Q: The target is a DUF6129 family protein from Aliagarivorans: MSMRNTPIESQLLEKLVLEISAKPEEAAIQQLRQHYPGLPMIVCSEDDMFEREPFQTHEGFDLHLMARSMGCARLTHQLESAAGVIIALHEEE

The starting nanobody, numbered sequentially along its chain: QVQLVESGGGLVRTGGSLRLSCAASGSNTSIKIAKWYRQAPGLQREWIATIFLGGLPIYASSVEGRFTGSRENEETVYLYLNNLEPEDTAVYYCEVRLLSPSGHYWGQGTQVTVSS

Predicted complex (target, then binder):
Amino acid sequence: MSMRNTPIESQLLEKLVLEISAKPEEAAIQQLRQHYPGLPMIVCSEDDMFEREPFQTHEGFDLHLMARSMGCARLTHQLESAAGVIIALHEEE
Amino acid sequence: QVQLVESGGGLVRTGGSLRLSCAASGSNTSIKIAKWYRQAPGLQREWIATIFLGGLPIYASSVEGRFTGSRENEETVYLYLNNLEPEDTAVYYCEVRLLSPSGHYWGQGTQVTVSS
């Protein structure tokens, strides 16, 4: 289990969002993983999230939060519960 | 050529459980993303789950807590259907996107019938 024991701090999330916003592309975000050890980060397309409402919508991507629940991961809208993120890139089909 | 085979459907009573599987076959196939849908007679096809590379599932709110998605290996994903109700009766389909050049593949569907 690589989920964090503590919630994601809002300041950490704000920094992450700024860094993703600078270049919202899969290759750049894969490089960002190295700057956030211990934070699970999944990169996908916004189409992969269907009707699940994001935690935040930004230019070029949506941000979803993952929480630990009963020994597995699930989506949350509560930053206090968040232990990982999904970055859903905006793409044309 | 890639073939996508769903299995595991059947007839169960209310409260029962089933495990559906979706397997991609062909040379060097690896599922990047698998998606599960269902379609009841006379209704629109409904998305129910996505399983990402690495096995993380997300669910439609209508099935969250009852259905569990998982990844067996690079070629196979499962959907565990628990606490089934008659309204879960539908043909269940999987759609996969492979890691190699673009291609979306659909299975033939597997029938799930829940009786009272």

Every structure and binding outcome here is computed rather than measured.

The first trial combines K35N in CDR1 with T50N and L56V in CDR2. Is this variant predicted to outperform the starting binder?

A: No, it underperforms. Neither has a reliable pose, so contacts cannot explain why. The starting design remains the parent, the best so far.

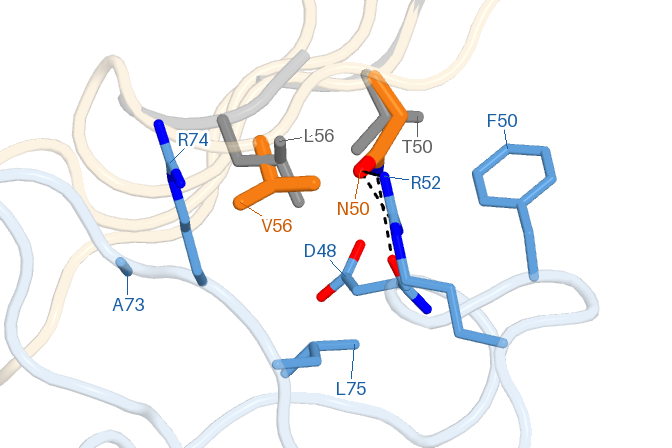
L56V and T50N near target D48, F50 and L75, with the old binder laid onto the new pose, old side chains gray, new ones orange and target residues blue. Here and below, any dashes link polar atoms that lie close in one sampled model; the description keeps to bonds found in a majority of the models.

Q: Do F52M, L56A and I58S, all in CDR2, reduce predicted affinity?

A: Yes, it seems to decrease. All three give up hydrophobic bulk, but the pose is still too uncertain to assign a cause.

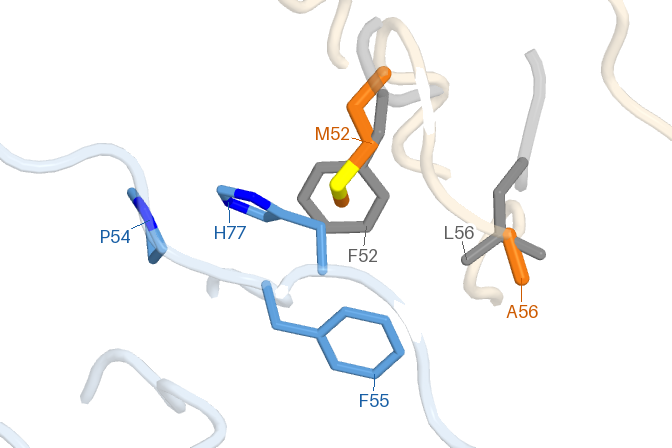
F52M and L56A near target P54, F55 and H77, with the old binder laid onto the new pose.

Q: Suppose F52Y and, in CDR3, R97Y were introduced. What would happen to predicted binding?

A: It would probably weaken. Again there are no trustworthy contacts to interpret, and the parent stays.

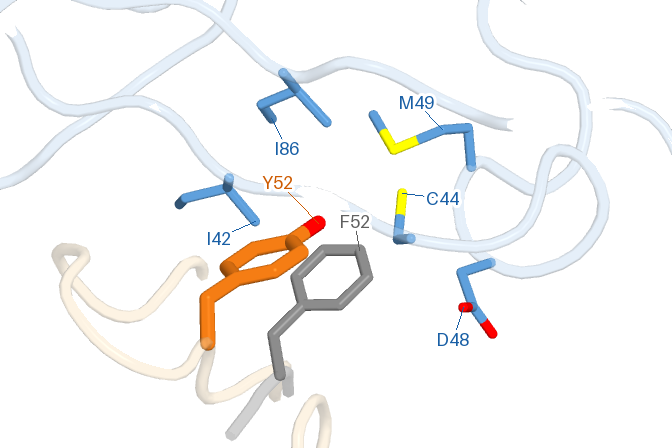
F52Y near target I42, C44, D48 and M49.

Q: Is P57V, in CDR2, bad news for predicted binding?

A: No, binding rises, and this becomes the parent. V57 only grazes target A73, so the benefit may lie in the backbone: removing proline's ring could let CDR2 adopt a shape that fits.

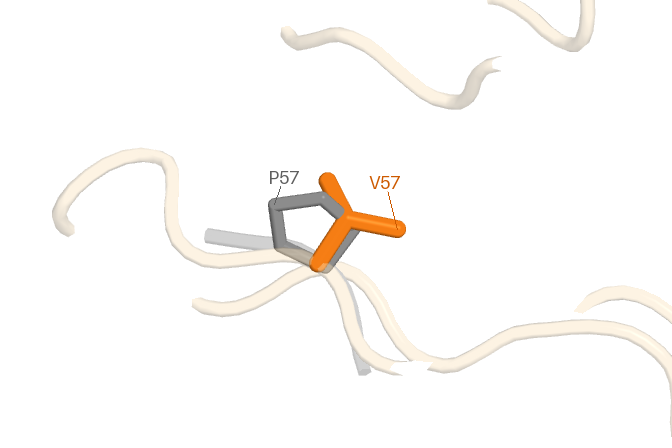
P57V, with no target residue close enough to draw.

Q: Binder G54 has no stable target contact. Does G54F improve predicted binding?

A: Yes, greatly, and it is kept. F54 packs against target P40, I42 and M66 and forms a backbone hydrogen bond with A73. The interface also shifts: binder L56 trades target I42 for R74 and L75, and I58 reaches target R52, while W47 and T50 lose contacts. The ring probably anchors CDR2 on a hydrophobic patch that glycine cannot cover.

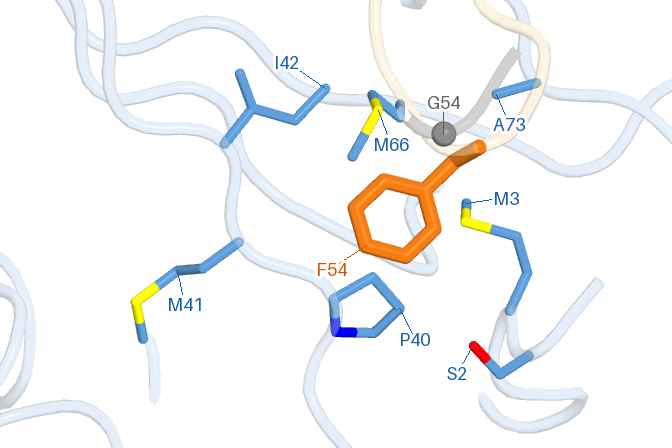
G54F near target P40, I42, M66 and A73, with the old binder laid onto the new pose.

Q: Binder I58 rests against target M49, R52 and L75. Is I58S predicted to be stronger, weaker or unchanged?

A: Weaker. S58 keeps only target R52, and new contacts from binder W47 and S61 to target E51 do not compensate. Serine is probably too small and polar to cover the methionine and leucine.

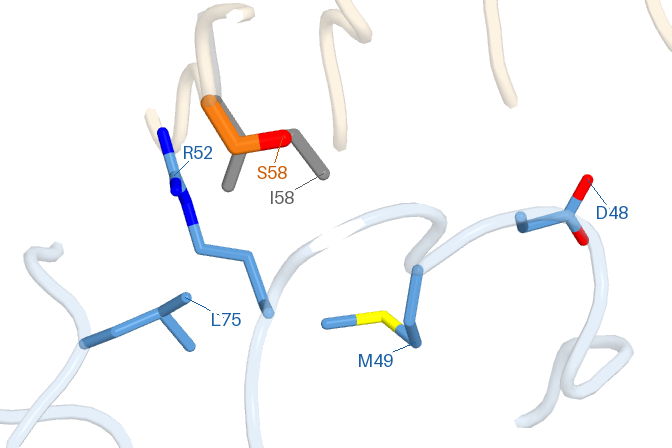
I58S near target M49, R52 and L75.

Q: Next, I58L comes with H104T, at a CDR3 position with no lasting contact. Should this outperform the parent in the predictions?

A: Yes, and both carry forward. L58 keeps the same target partners, T104 makes no lasting contact either, and binder F54 loses its backbone bond to target A73. Leucine may fit better, but the contacts neither explain the gain nor separate the two mutations.

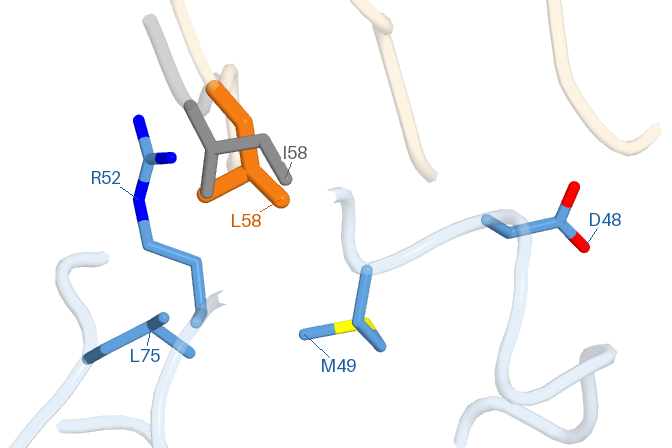
I58L near target M49, R52 and L75.

Q: Binder L56 sits against target M66, A73, R74, L75 and I86. Does L56F reduce predicted affinity?

A: Yes, it seems to decrease. F56 adds target I42 and M49, yet binder L58 loses target L75. The ring may crowd its neighbor, so touching more residues need not mean fitting better.

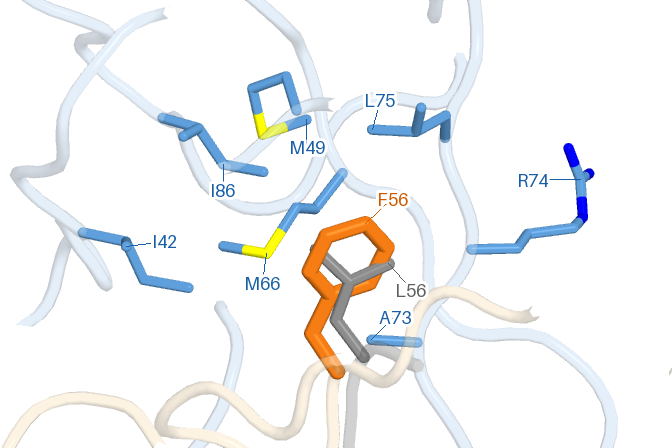
L56F among target I42, M49, M66, L75 and I86.

Q: Binder R97 forms a salt bridge with target D48. What would R97H do to predicted binding?

A: Probably very little, so the parent stays. H97 has no stable contact, which suggests the bridge adds little. Charge pairs often barely repay the cost of shedding water.

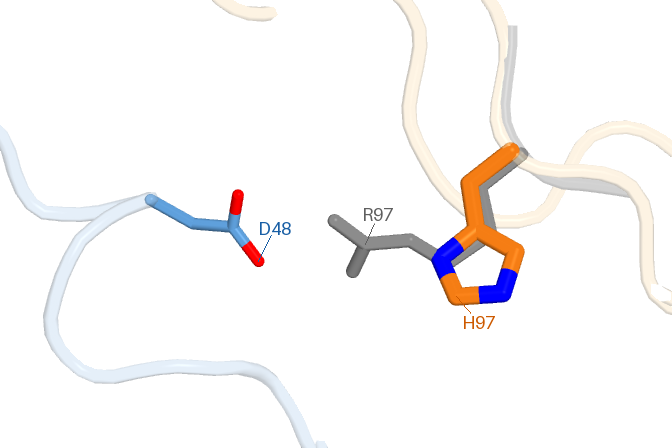
R97H near target D48.

Q: Binder T50 brushes target D48 and F50. Is T50G bad news for predicted binding?

A: No, it is neutral, and it is not kept. G50 loses those contacts, and nearby packing reshuffles with both gains and losses. Threonine apparently contributes little directly.

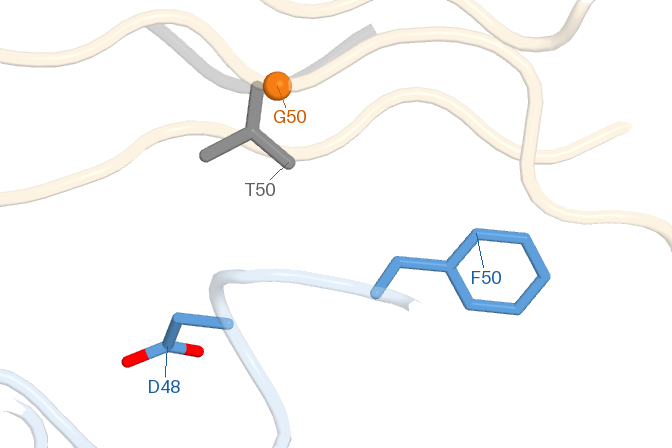
T50G near target D48 and F50.

Q: Does T50L, at that same lightly touching position, improve predicted binding?

A: No, it makes binding far worse. L50 packs against target D48 and F50, but binder K35 loses its packing on both, and binder F52 loses D48. Leucine seems to take up room that more useful neighbors need.

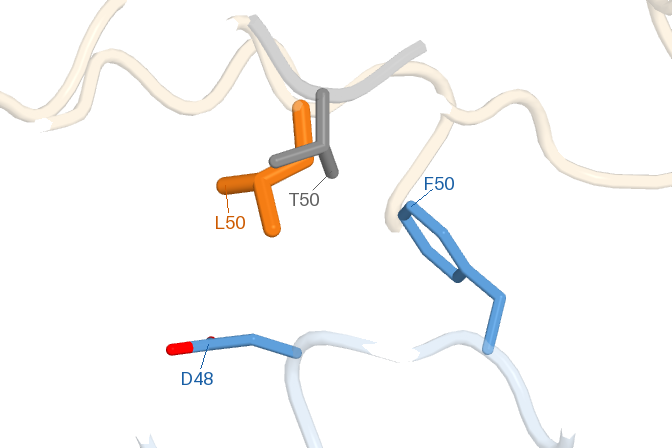
T50L near target D48 and F50.

Q: Binder F52 lies against target I42, C44, D48 and M49, while G55 skims target C72 and A73. Is F52Y with G55M predicted to be stronger, weaker or unchanged?

A: Much weaker. Y52 hydrogen-bonds to target D48's backbone but loses its packing on C44 and D48. M55 packs on target C72 and bonds to A73 backbone to backbone. The hydroxyl may pull the ring out of a snug site, though losing glycine's flexibility could also matter.

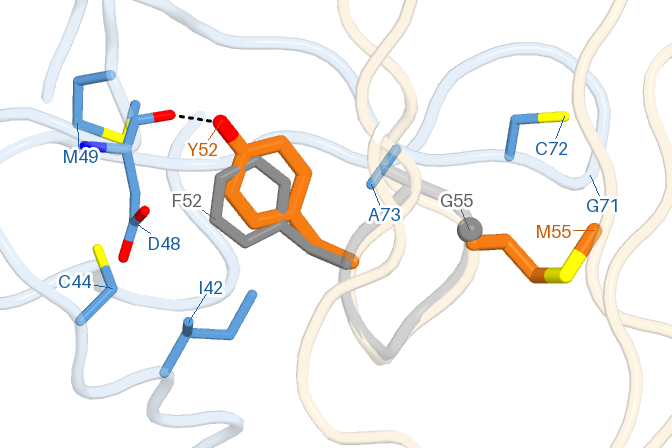
F52Y and G55M near target C44, D48, C72 and A73.

Q: R97S also replaces the arginine that pairs with target D48. Is it predicted to outperform the parent?

A: No, they perform alike, and the parent stays. S97 makes no lasting contact. Like histidine, it suggests this bridge is dispensable.

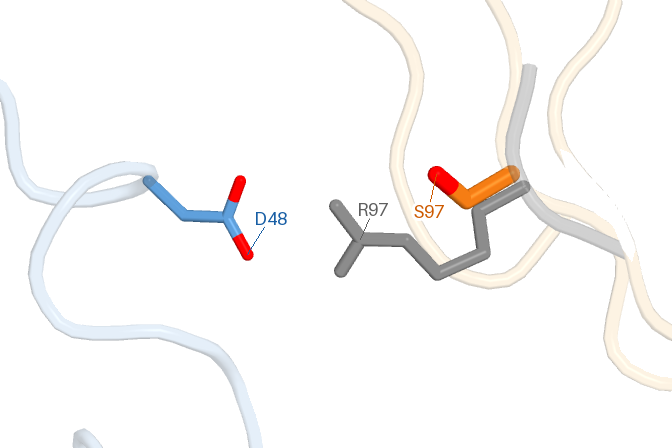
R97S near target D48.

Q: Binder L53 grazes target I42, while L99 and S102 in CDR3 have no stable contacts. Do L53E, L99F and S102T reduce predicted affinity?

A: No, it seems to increase, and all three carry forward. E53 forms a salt bridge with target R33, F99 brushes target Q30 and R33, and T102 stays clear. Binder F54 and L56 also pick up target M66 and I42, respectively. Swapping an underused leucine for a charge partner is a plausible reason, but no mutation is isolated.

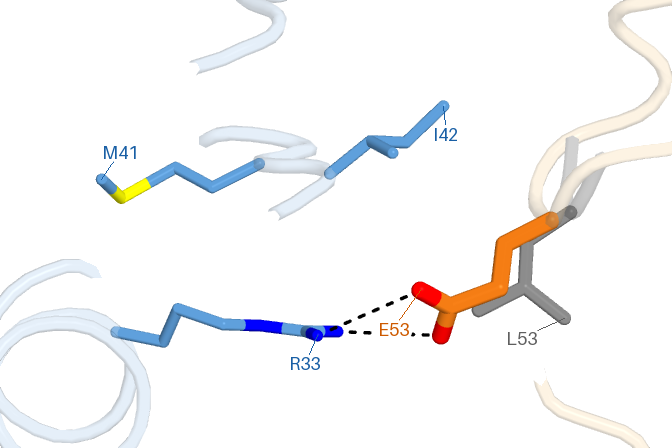
L53E near target R33, M41 and I42.

Q: Binder K32, in CDR1, pairs with target E26 and hydrogen-bonds to V43's backbone. E53 pairs with target R33, and R97 with target D48. What would K32S, E53D and R97Y do to predicted binding?

A: It would probably weaken. All three bridges vanish: S32 has no stable contact, D53 grazes target I42 and Y97 grazes target E26. Aspartate may be too short to reach R33. Since other R97 replacements are neutral, positions 32 and 53 are the likelier causes, though tyrosine could contribute.

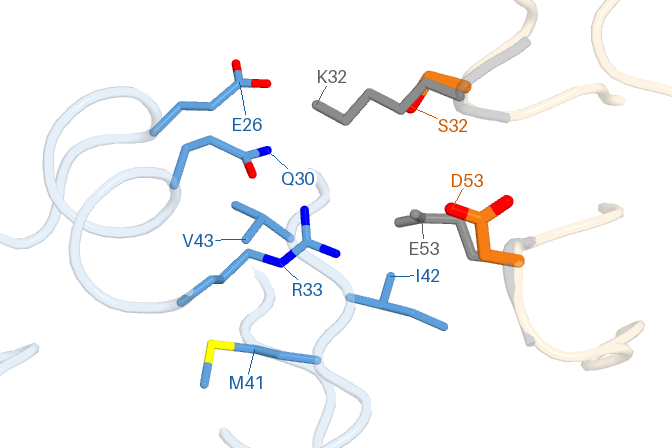
E53D and K32S near target E26, R33 and V43.

Q: Binder F54 now packs against target M1, P40, I42 and M66. Is F54Y bad news for predicted binding?

A: No, it is neutral, so phenylalanine stays. Y54 keeps most of that packing and adds hydrogen bonds to target R33 and M41's backbone. It also bonds to target A73's backbone, while binder G55 stops doing so. The shared ring probably does most of the work.

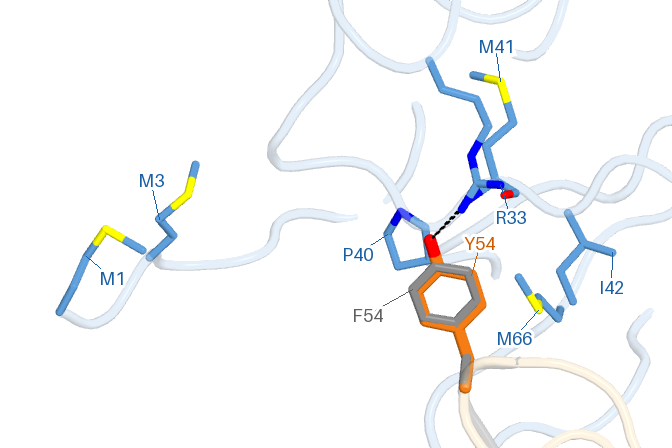
F54Y near target R33, P40, M41, I42 and M66.

Q: Binder T50 brushes target D48 and F50, G55 bonds to target A73's backbone, and L56 fills the patch around target M66, L75 and I86. Do T50V, G55R and L56F improve predicted binding?

A: No, they are roughly neutral and are not kept. V50 packs on target F50. R55 retains the A73 bond, packs on target C72 and hydrogen-bonds to G71's backbone. F56 again reaches target M49 while binder L58 loses target L75. Since L56F alone is unfavorable on an earlier parent, the other mutations may offset it.

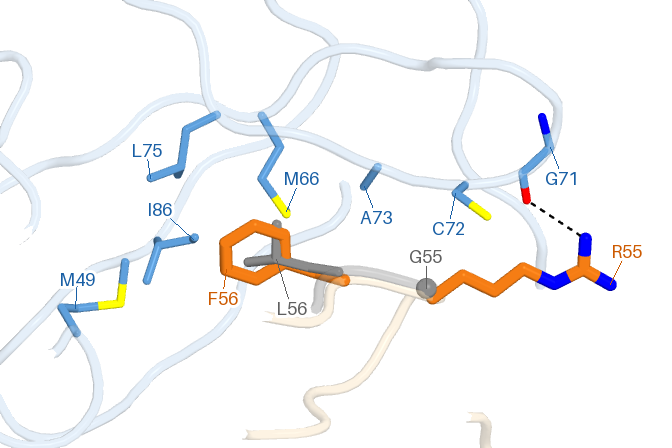
L56F and G55R near target M49, G71, C72, A73 and L75.

Q: Binder F52 and F54 flank target I42, and E53 pairs with target R33. Is F52L with E53Y and F54H predicted to be stronger, weaker or unchanged?

A: Much weaker, and the pose is no longer reliable. Replacing both phenylalanines and the charge probably removes too much of the anchor, though their shares cannot be separated.

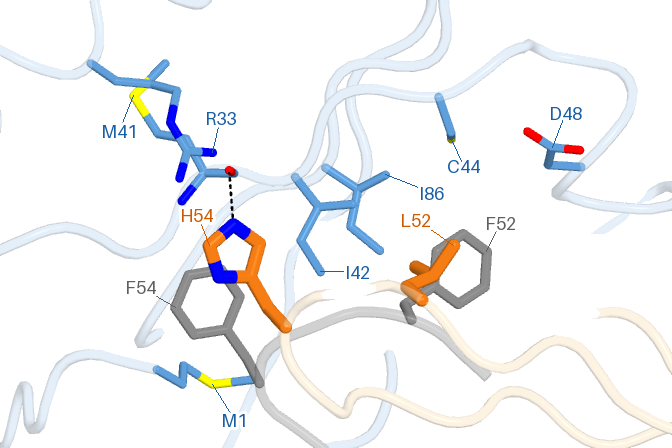
F54H and F52L near target R33, I42, C44 and D48.

Q: Binder L58 covers target M49 and L75. Is L58P predicted to outperform the parent?

A: No, it underperforms. P58 only grazes target R52, and new packing by binder Y37 on target F50 and W47 on target R52 does not make up the loss. Like serine, proline leaves the hydrophobic pair uncovered, and it may also distort the backbone.

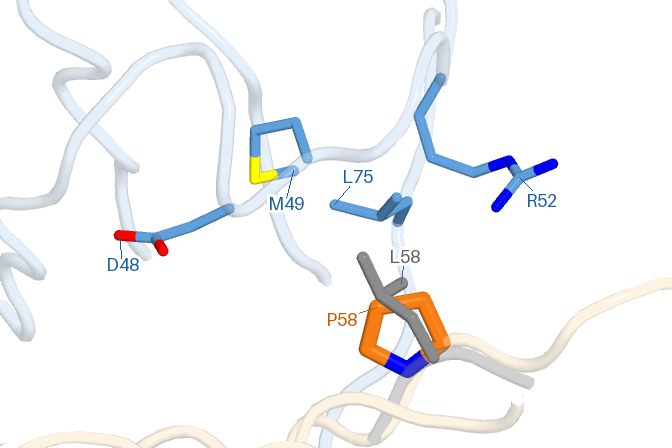
L58P near target M49, R52 and L75.

Q: Which design is best overall?

A: The one carrying L53E, G54F, P57V, I58L, L99F, S102T and H104T. It is predicted to bind far better than the start, with a confidently modelled interface.

Its sequence is: QVQLVESGGGLVRTGGSLRLSCAASGSNTSIKIAKWYRQAPGLQREWIATIFEFGLVLYASSVEGRFTGSRENEETVYLYLNNLEPEDTAVYYCEVRLFSPTGTYWGQGTQVTVSS

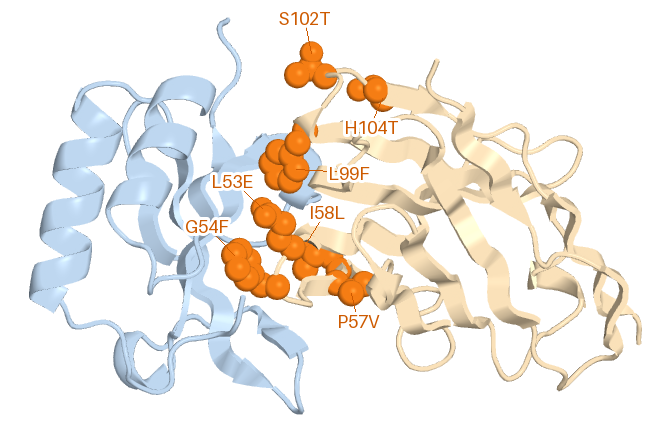
The final complex, with the target pale blue, the binder pale orange and side chains that differ from the start as orange spheres.

Q: What does this target want from a binder?

A: The predictions favor a hydrophobic CDR2 spread over target I42, M49, M66, L75 and I86. On the binder, that means phenylalanine at 52, phenylalanine or tyrosine at 54, leucine at 56 and 58, and valine over proline at 57, with a backbone hydrogen bond from position 55 to target A73.

Around this core, they favor binder K32 and E53 facing target E26 and R33, although the evidence comes from combined mutations. Binder K35 also pairs with target D48, which may be why R97 is dispensable.

They disfavor leucine at binder position 50, where small side chains are tolerated, phenylalanine introduced alone at 56, and serine or proline at 58. Replacing binder F52 also looks risky: every variant that does so fares worse, though each carries other mutations too.